# Mutating a helical minibinder against bacterial ElaA

The binder covers a largely nonpolar patch of the bacterial protein ElaA, made up of an alanine-rich helix face, the strands beside it and the loop that follows it. The binder itself has 72 residues and three helices.

Target sequence: MIFHAAGFAELDTWTLYALLKLRTDVFVVEQRCAYPELDGRDAEPGTRHLWFESNRVPIAYLRLLSDVEEGAPVVRIGRVATVKEARGQGLAGKLLVAALAAAGNTTCVLDAQTEVAEFYGKYGFKQTGPEFVEDGIPHVPMRRDIGG

Starting binder sequence: NEEEEEMTEEEKEAVDRMFEFMKEKFKLDKEDVKFFRQVMKSAPLFKFDTPSNRRFNRYFREKLEEKYKELQ

Here is the predicted structure of the unmutated complex.
Amino acid sequence: MIFHAAGFAELDTWTLYALLKLRTDVFVVEQRCAYPELDGRDAEPGTRHLWFESNRVPIAYLRLLSDVEEGAPVVRIGRVATVKEARGQGLAGKLLVAALAAAGNTTCVLDAQTEVAEFYGKYGFKQTGPEFVEDGIPHVPMRRDIGG
Amino acid sequence: NEEEEEMTEEEKEAVDRMFEFMKEKFKLDKEDVKFFRQVMKSAPLFKFDTPSNRRFNRYFREKLEEKYKELQ
Repeated sequence: MIFHAAGFAELDTWTLYALLKLRTDVFVVEQRCAYPELDGRDAEPGTRHLWFESNRVPIAYLRLLSDVEEGAPVVRIGRVATVKEARGQGLAGKLLVAALAAAGNTTCVLDAQTEVAEFYGKYGFKQTGPEFVEDGIPHVPMRRDIGG
Repeated sequence: NEEEEEMTEEEKEAVDRMFEFMKEKFKLDKEDVKFFRQVMKSAPLFKFDTPSNRRFNRYFREKLEEKYKELQ
């Protein structure tokens, strides 16, 4: 199992296709949620794609965005996905820890699907606002500061 | 031994808490340590490459090296 981190311009077309397929298979097909999953942010200079590969196939993924909240830089974590057959092995948690290590002393934020907010709580994230519905799915905003 | 900036106690504490959390979550065997060493090799290339994040990265890598030596 091999860890990768890359910006958009560093991705070859086959890798890009595989990452987007993994994301759309999980968030559009499996979750039966028709929405524009490609949101235009994958190619931003500050965006990083993090994934695990097994036998040249991506099996777990997340995306890091560079954002600003209340005038301060934050790292936004999103698109946390694991292929169905690889779930239950702690891969999402391992990628999340990798994302936190990569963010260093920068505050991390995310919008968790409410059902899995407790998972992020185990990694030092705390809810920062009320539940909201996005694309038909309830979410809560969460934040992890330095010291976690 | 030429250090340009010293870490604050808060910065050291943040790294130490992260490392302790990792030790509770992953057992931190040789494969885990190799993984996190690779992560930290890639991490400084973010848009937020600041002196604080460089200090975080350096200290975290030192902790990983210490753990690697303990394992063998």

The binder's first two helices lie against the target helix carrying Lys94, Val97, Ala101 and Ala102. The loop after binder helix 2 reaches the target's strands, and helix 3 meets target residues Gly104 to Thr106.

All structures and effects on binding here are computational predictions, not measurements. Each variant is built on and compared with the parent sequence, meaning the best design up to that point. Mutations are always in the binder.

## Phe26→Ser

Against the parent sequence, Phe26→Ser is predicted to leave a much poorer binder. Phe26, in the loop after helix 1, rests on target Lys94 and Val97. With serine, the binder cannot be placed reliably. A small polar group probably fails to cover the valine and the lysine's hydrocarbon stem. Phe26 stays.

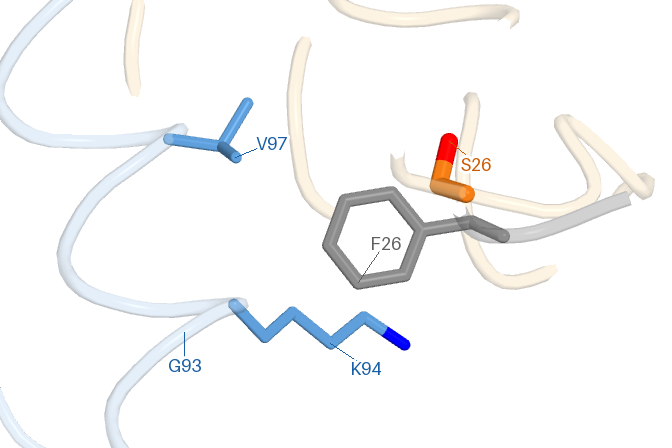
Phe26→Ser near target Gly93, Lys94 and Val97, with the old side chain gray, the new one orange and target residues blue. Dashes in these pictures mark polar contacts in a single prediction; the description keeps to bonds found in a majority of the models.

## Phe48→Met

The computed effect of Phe48→Met on binding is strongly detrimental. Binder Phe48 sits in the loop after helix 2, against target Ser66 and Val75, and the variant has no dependable docked structure. Methionine is also nonpolar, so the ring's flat, rigid shape may be what matters. The mutation is dropped.

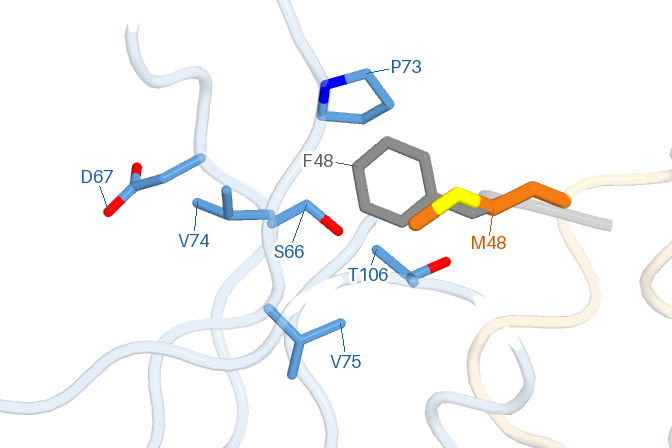
Phe48→Met near target Ser66, Val75 and Thr106.

## Asn53→Val

With Asn53→Val, predicted binding drops sharply. Asn53, in helix 3, hydrogen-bonds to target Thr106 and to the backbone of target Asn105. Valine's side chain can make neither bond, which plausibly explains why the modelled complex becomes uncertain. Asn53 is kept.

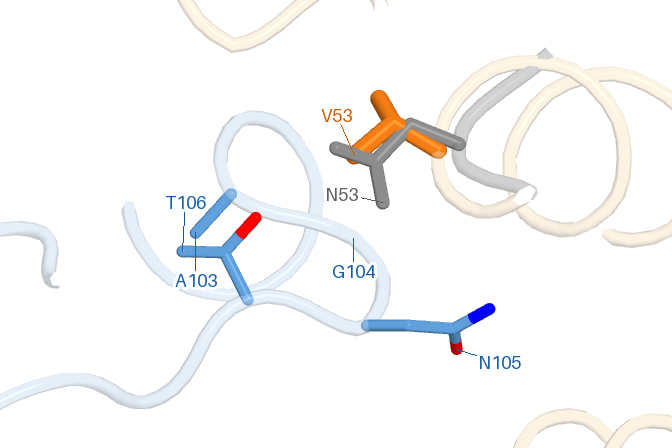
Asn53→Val beside target Ala103, Gly104, Asn105 and Thr106.

## Phe48→Leu

Phe48→Leu is expected to make a far weaker binder than the parent sequence. The ring's contacts with target Ser66 and Val75 give way to an unreliable placement of the whole binder. Leucine, like methionine, seems to supply nonpolar bulk in an unsuitable shape, and it is not retained.

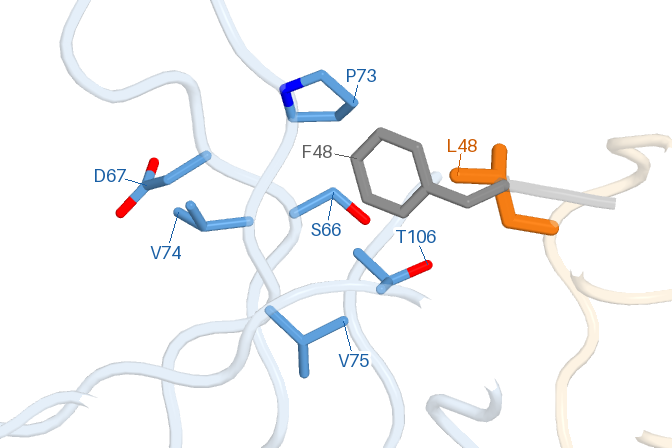
Phe48→Leu, with the variant laid onto the parent's pose, near target Ser66, Val75 and Thr106.

## Phe56→Leu

The predicted effect of Phe56→Leu is a large loss of binding. Phe56, in helix 3, lies over target Gly104 and Asn105, while the leucine variant settles into no trustworthy arrangement. Glycine leaves the backbone exposed, and a flat ring probably covers it better than a branched chain. Leucine is discarded.

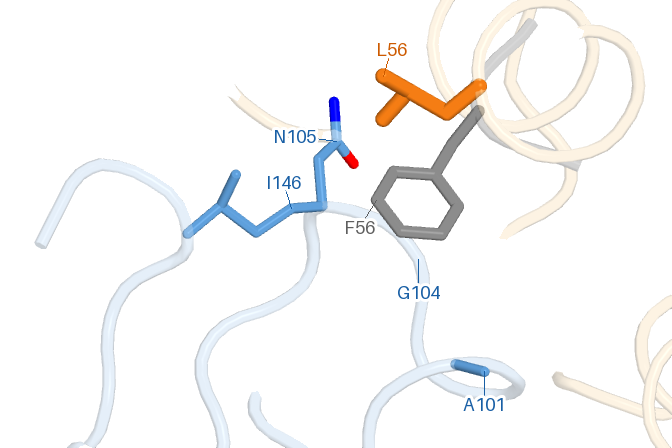
Phe56→Leu near target Ala101, Gly104, Asn105 and Ile146.

## Phe48→Pro

Given Phe48→Pro, computed binding falls steeply. Once more, removing the ring from target Ser66 and Val75 leaves the docking uncertain. Proline has less reach and also restricts the loop's backbone, and either could contribute. The parent sequence stands.

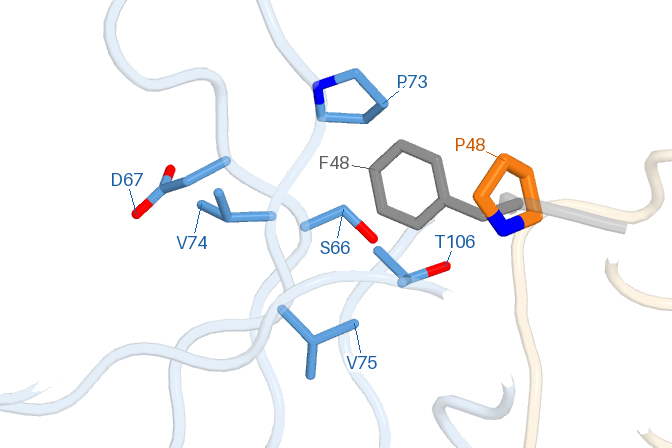
Phe48→Pro, with the variant laid onto the parent's pose, near target Ser66, Val75 and Thr106.

## Phe46→Met + Lys47→Arg

Against the parent sequence, Phe46→Met + Lys47→Arg is predicted to give a poorer binder. Both positions are in the loop after helix 2. Phe46 contacts target Arg48, Leu64 and Ala102, whereas Met46 loses the alanine. Lys47 touches target Gly46 and Ser66, whereas Arg47 keeps only the glycine. Either loss could matter, and neither mutation is carried forward.

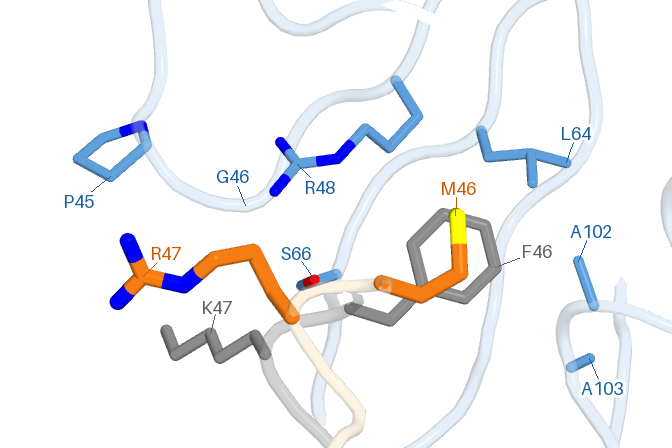
Phe46→Met + Lys47→Arg near target Gly46, Arg48, Leu64, Ser66 and Ala102.

## Phe46→Met

The modelled effect of Phe46→Met alone is severely detrimental. The binder no longer docks convincingly, suggesting that the ring is needed to bridge target Leu64 and Ala102. Adding Arg47 softens the loss in the preceding variant, for reasons the contacts do not reveal. Phe46 stays.

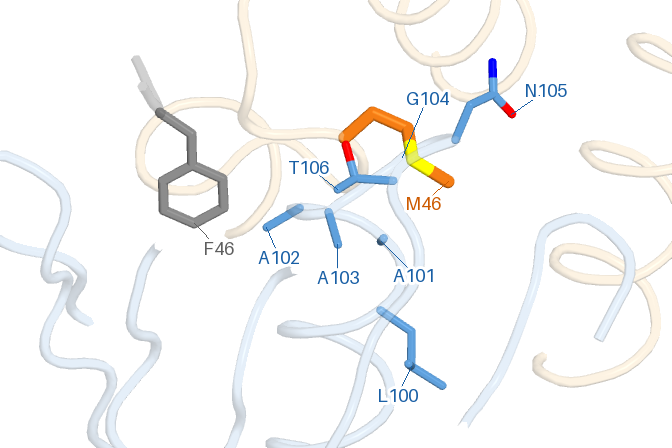
Phe46→Met, with the variant laid onto the parent's pose, shown with target residues Leu100 to Thr106.

## Lys47→Gly

With Lys47→Gly, predicted binding rises. The lysine's contacts with target Gly46 and Ser66 disappear, and glycine only grazes target Val75, so new contacts hardly explain the gain. Glycine's backbone freedom may help the loop seat the phenylalanines on either side. This variant becomes the parent sequence.

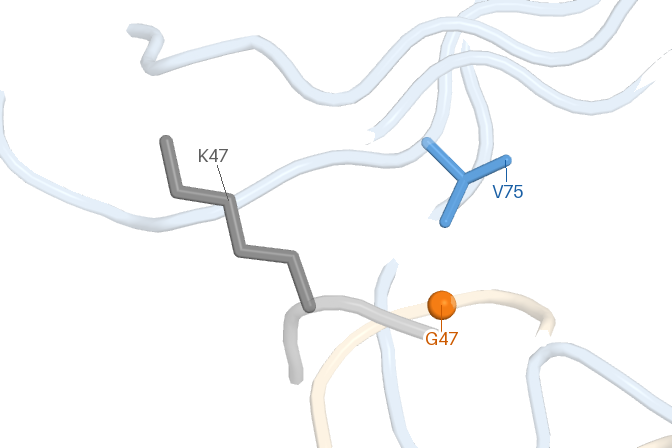
Lys47→Gly near target Val75, with the old binder laid onto the new pose.

## Ser42→Ala

Ser42→Ala is predicted to leave the binder essentially unchanged. Neither residue at this helix 2 position makes a lasting contact with the target. Elsewhere, binder Phe21 gains a contact with target Lys122, while binder Lys25 loses its hydrogen bond to that residue's backbone. The parent sequence is retained.

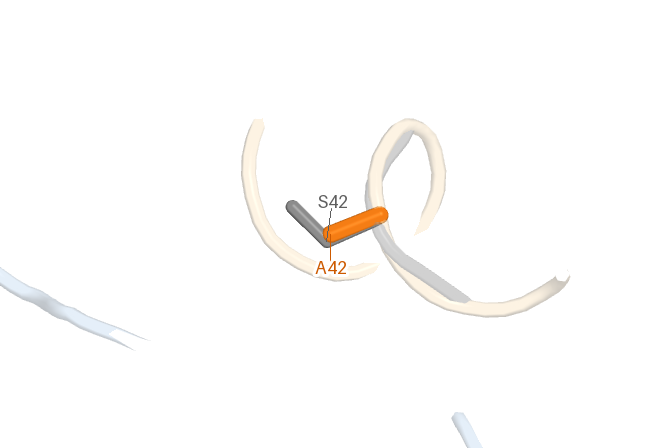
Ser42→Ala, with no target residue close enough to be drawn.

## Lys25→Met + Glu62→Lys

The computed effect of Lys25→Met + Glu62→Lys is detrimental. Lys25, in helix 1, hydrogen-bonds to the backbone of target Lys122 and leans on target Tyr123. Methionine keeps only the tyrosine contact. Position 62, in helix 3, does not engage the target with either residue. The missing bond is a plausible cause, but the charge reversal could also contribute. Both mutations are dropped.

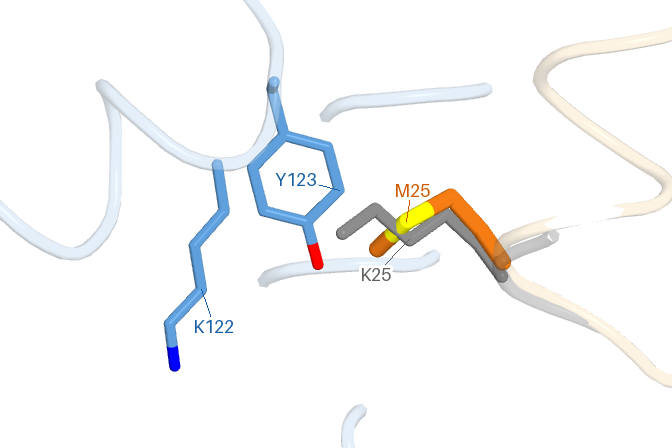
Lys25→Met beside target Lys122 and Tyr123.

## Leu45→Ser

Given Leu45→Ser, binding is expected to strengthen. At the end of helix 2, Leu45 rests against target Arg48 and hydrogen-bonds to it through its own backbone. Serine keeps the bond and gives up the packing. A small polar residue may suit this charged neighbor better.

The far side of the interface also shifts. Binder Arg17 gains packing against target Gly147 and binder Phe21 against target Lys122, while binder Lys25 loses its hydrogen bond and its contact with target Tyr123. The benefit may therefore not be purely local. Ser45 joins Gly47 in the parent sequence.

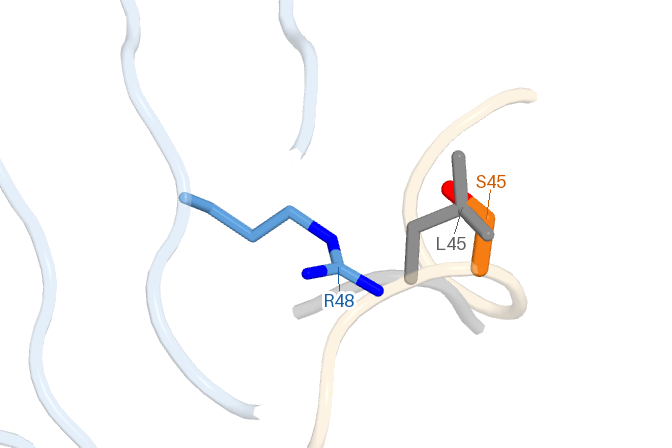
Leu45→Ser beside target Arg48.

## Met7→Leu + Lys25→Met

Against the parent sequence, Met7→Leu + Lys25→Met is predicted to yield a weaker binder. Position 7, in the N-terminal loop, stays clear of the target. Lys25 now only brushes target Lys122, and Met25 gains contact with target Tyr123. However, binder Arg17 loses its hydrogen bond and packing with target Gly147, and binder Gln38 its packing against target Phe3.

Since Lys25 has no hydrogen bond in this parent, losing that bond cannot explain both Met25 results. Methionine is never tested alone here, so the cause stays open. Neither mutation is kept.

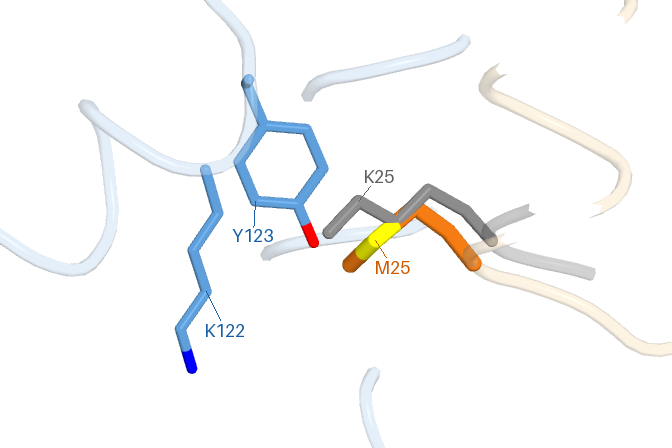
Lys25→Met next to target Lys122 and Tyr123.

## Ser42→Ala + Phe56→Tyr

The predicted effect of Ser42→Ala + Phe56→Tyr is favorable. Ser42 makes glancing contact with target Phe3 and Ala5, which alanine does not maintain. Tyr56 still covers target Gly104 but loses target Asn105, and binder Ser52 loses its backbone hydrogen bond to that asparagine.

These losses do not explain a gain. Tyrosine preserves the ring that leucine lacks, and alanine generally stabilizes helices. Ala42 alone is neutral on an earlier parent, which hints at Tyr56 without isolating it. Both enter the parent sequence.

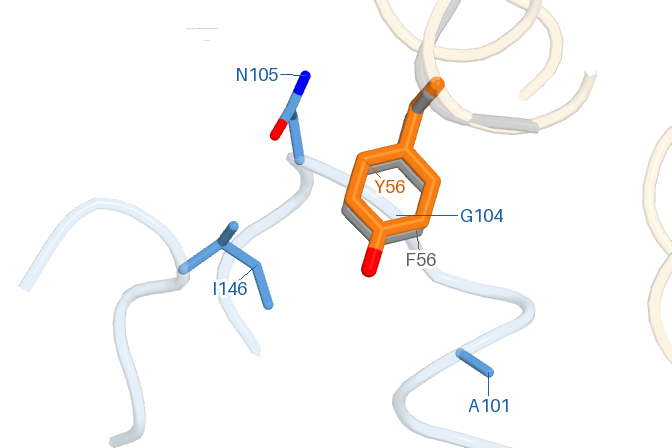
Phe56→Tyr near target Ala101, Gly104, Asn105 and Ile146.

## Phe26→Tyr

With Phe26→Tyr, computed binding stays about level. Tyrosine keeps the contacts with target Lys94 and Val97 and adds a hydrogen bond to the Lys94 backbone. Together with the serine result, this suggests that the ring does the work, and that the new bond may only repay the cost of taking a hydroxyl out of water. Phe26 remains.

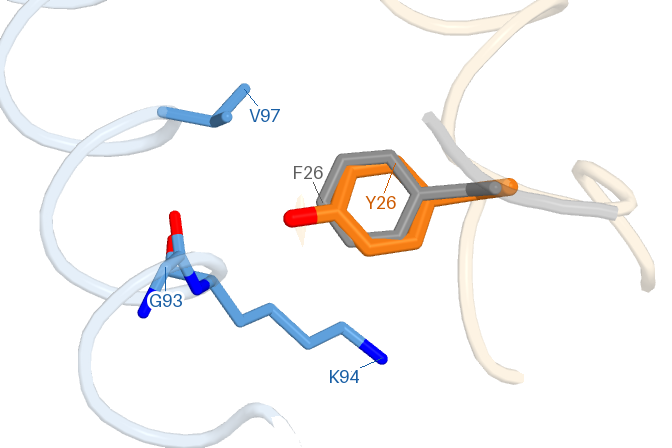
Phe26→Tyr near target Gly93, Lys94 and Val97.

## Lys41→Glu

Lys41→Glu is expected to leave a binder comparable to the parent sequence. Neither side chain at this helix 2 position holds on to the target, which probably explains why reversing the charge matters so little. The mutation is not adopted.

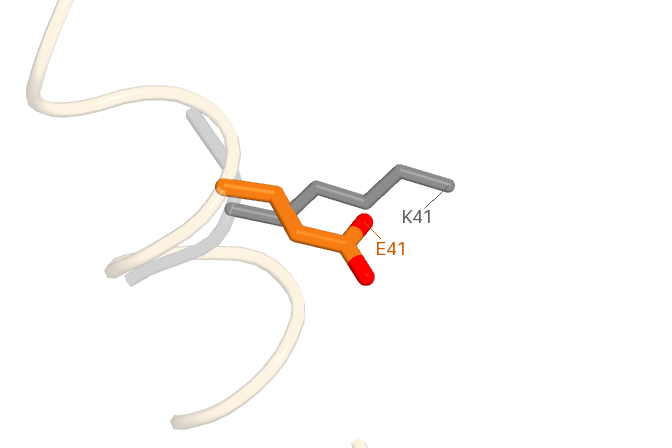
Lys41→Glu, with no target residue near enough to be drawn.

## Phe48→Ile

The modelled effect of Phe48→Ile is strongly unfavorable. In the current parent, Phe48 contacts target Val75. Isoleucine keeps that contact and adds target Thr106, while binder Tyr56 picks up target Asn105. The added contacts do not account for the loss, but the outcome matches those of methionine, leucine and proline, again pointing to the ring's shape. Phe48 stays.

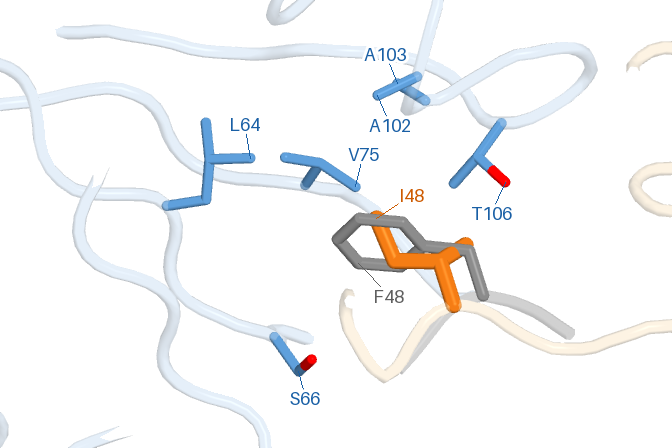
Phe48→Ile near target Leu64, Ser66, Val75 and Thr106.

## Ala43→Ser

Given Ala43→Ser, predicted binding drops a long way. Ala43, in helix 2, sits against target Ala102, and serine touches the same residue, so no lost contact explains the result. A hydroxyl may be costly in this close nonpolar fit, and serine is also less favorable in a helix. Ala43 is kept.

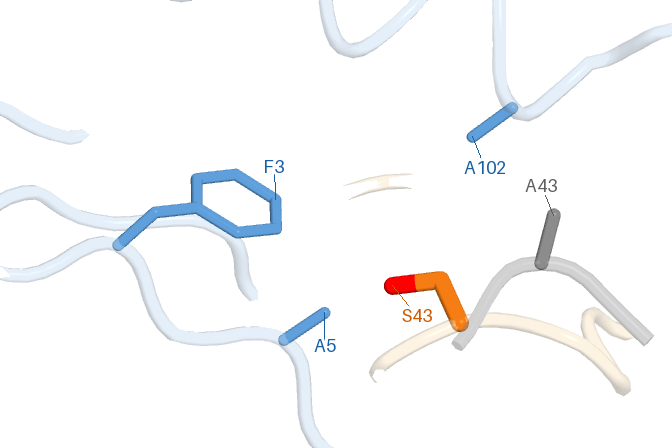
Ala43→Ser near target Phe3, Ala5 and Ala102.

## The final design

The best design overall carries Ser42→Ala + Leu45→Ser + Lys47→Gly + Phe56→Tyr. It is predicted to bind far better than the starting design, with a confidently modelled interface.

Final binder sequence: NEEEEEMTEEEKEAVDRMFEFMKEKFKLDKEDVKFFRQVMKAAPSFGFDTPSNRRYNRYFREKLEEKYKELQ

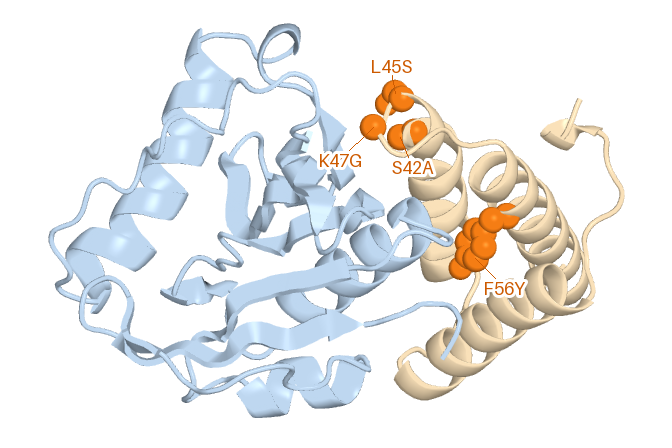
The final complex, with the target pale blue, the binder pale orange and side chains that differ from the start as orange spheres.

## What this target wants from a binder

The predictions favor aromatic rings at binder positions 26, 46, 48 and 56. Position 26 covers target Lys94 and Val97 with phenylalanine or tyrosine. Phe46 nestles among target Ala5, Arg48, Leu50, Leu64 and Ala102, while Phe48 meets target Val75. Position 56 lies over target Gly104, with tyrosine in the best design.

They also favor alanine at binder position 43, against target Ala102, and asparagine at 53, hydrogen-bonding to target Thr106 and the backbones of Ala103 and Asn105. Small residues, Ser45 and Gly47, are preferred beside the loop's rings, even though they give up contacts. Positions 41 and 42 tolerate the single mutations tried.

Other contacts persist in the model but are untested by mutation. Binder Met18, Phe35, Phe36, Val39, Met40 and Phe60 cover the target's nonpolar helix face, and Phe21 meets target Tyr123. Binder Asp32 forms a salt bridge with target Lys94, while Arg17 and Gln38 hydrogen-bond to the target's backbone.

The predictions argue against replacing any of the four tested rings with a nonaromatic side chain, putting a hydroxyl at position 43 or removing the amide at 53. More tentatively, they favor lysine over methionine at position 25.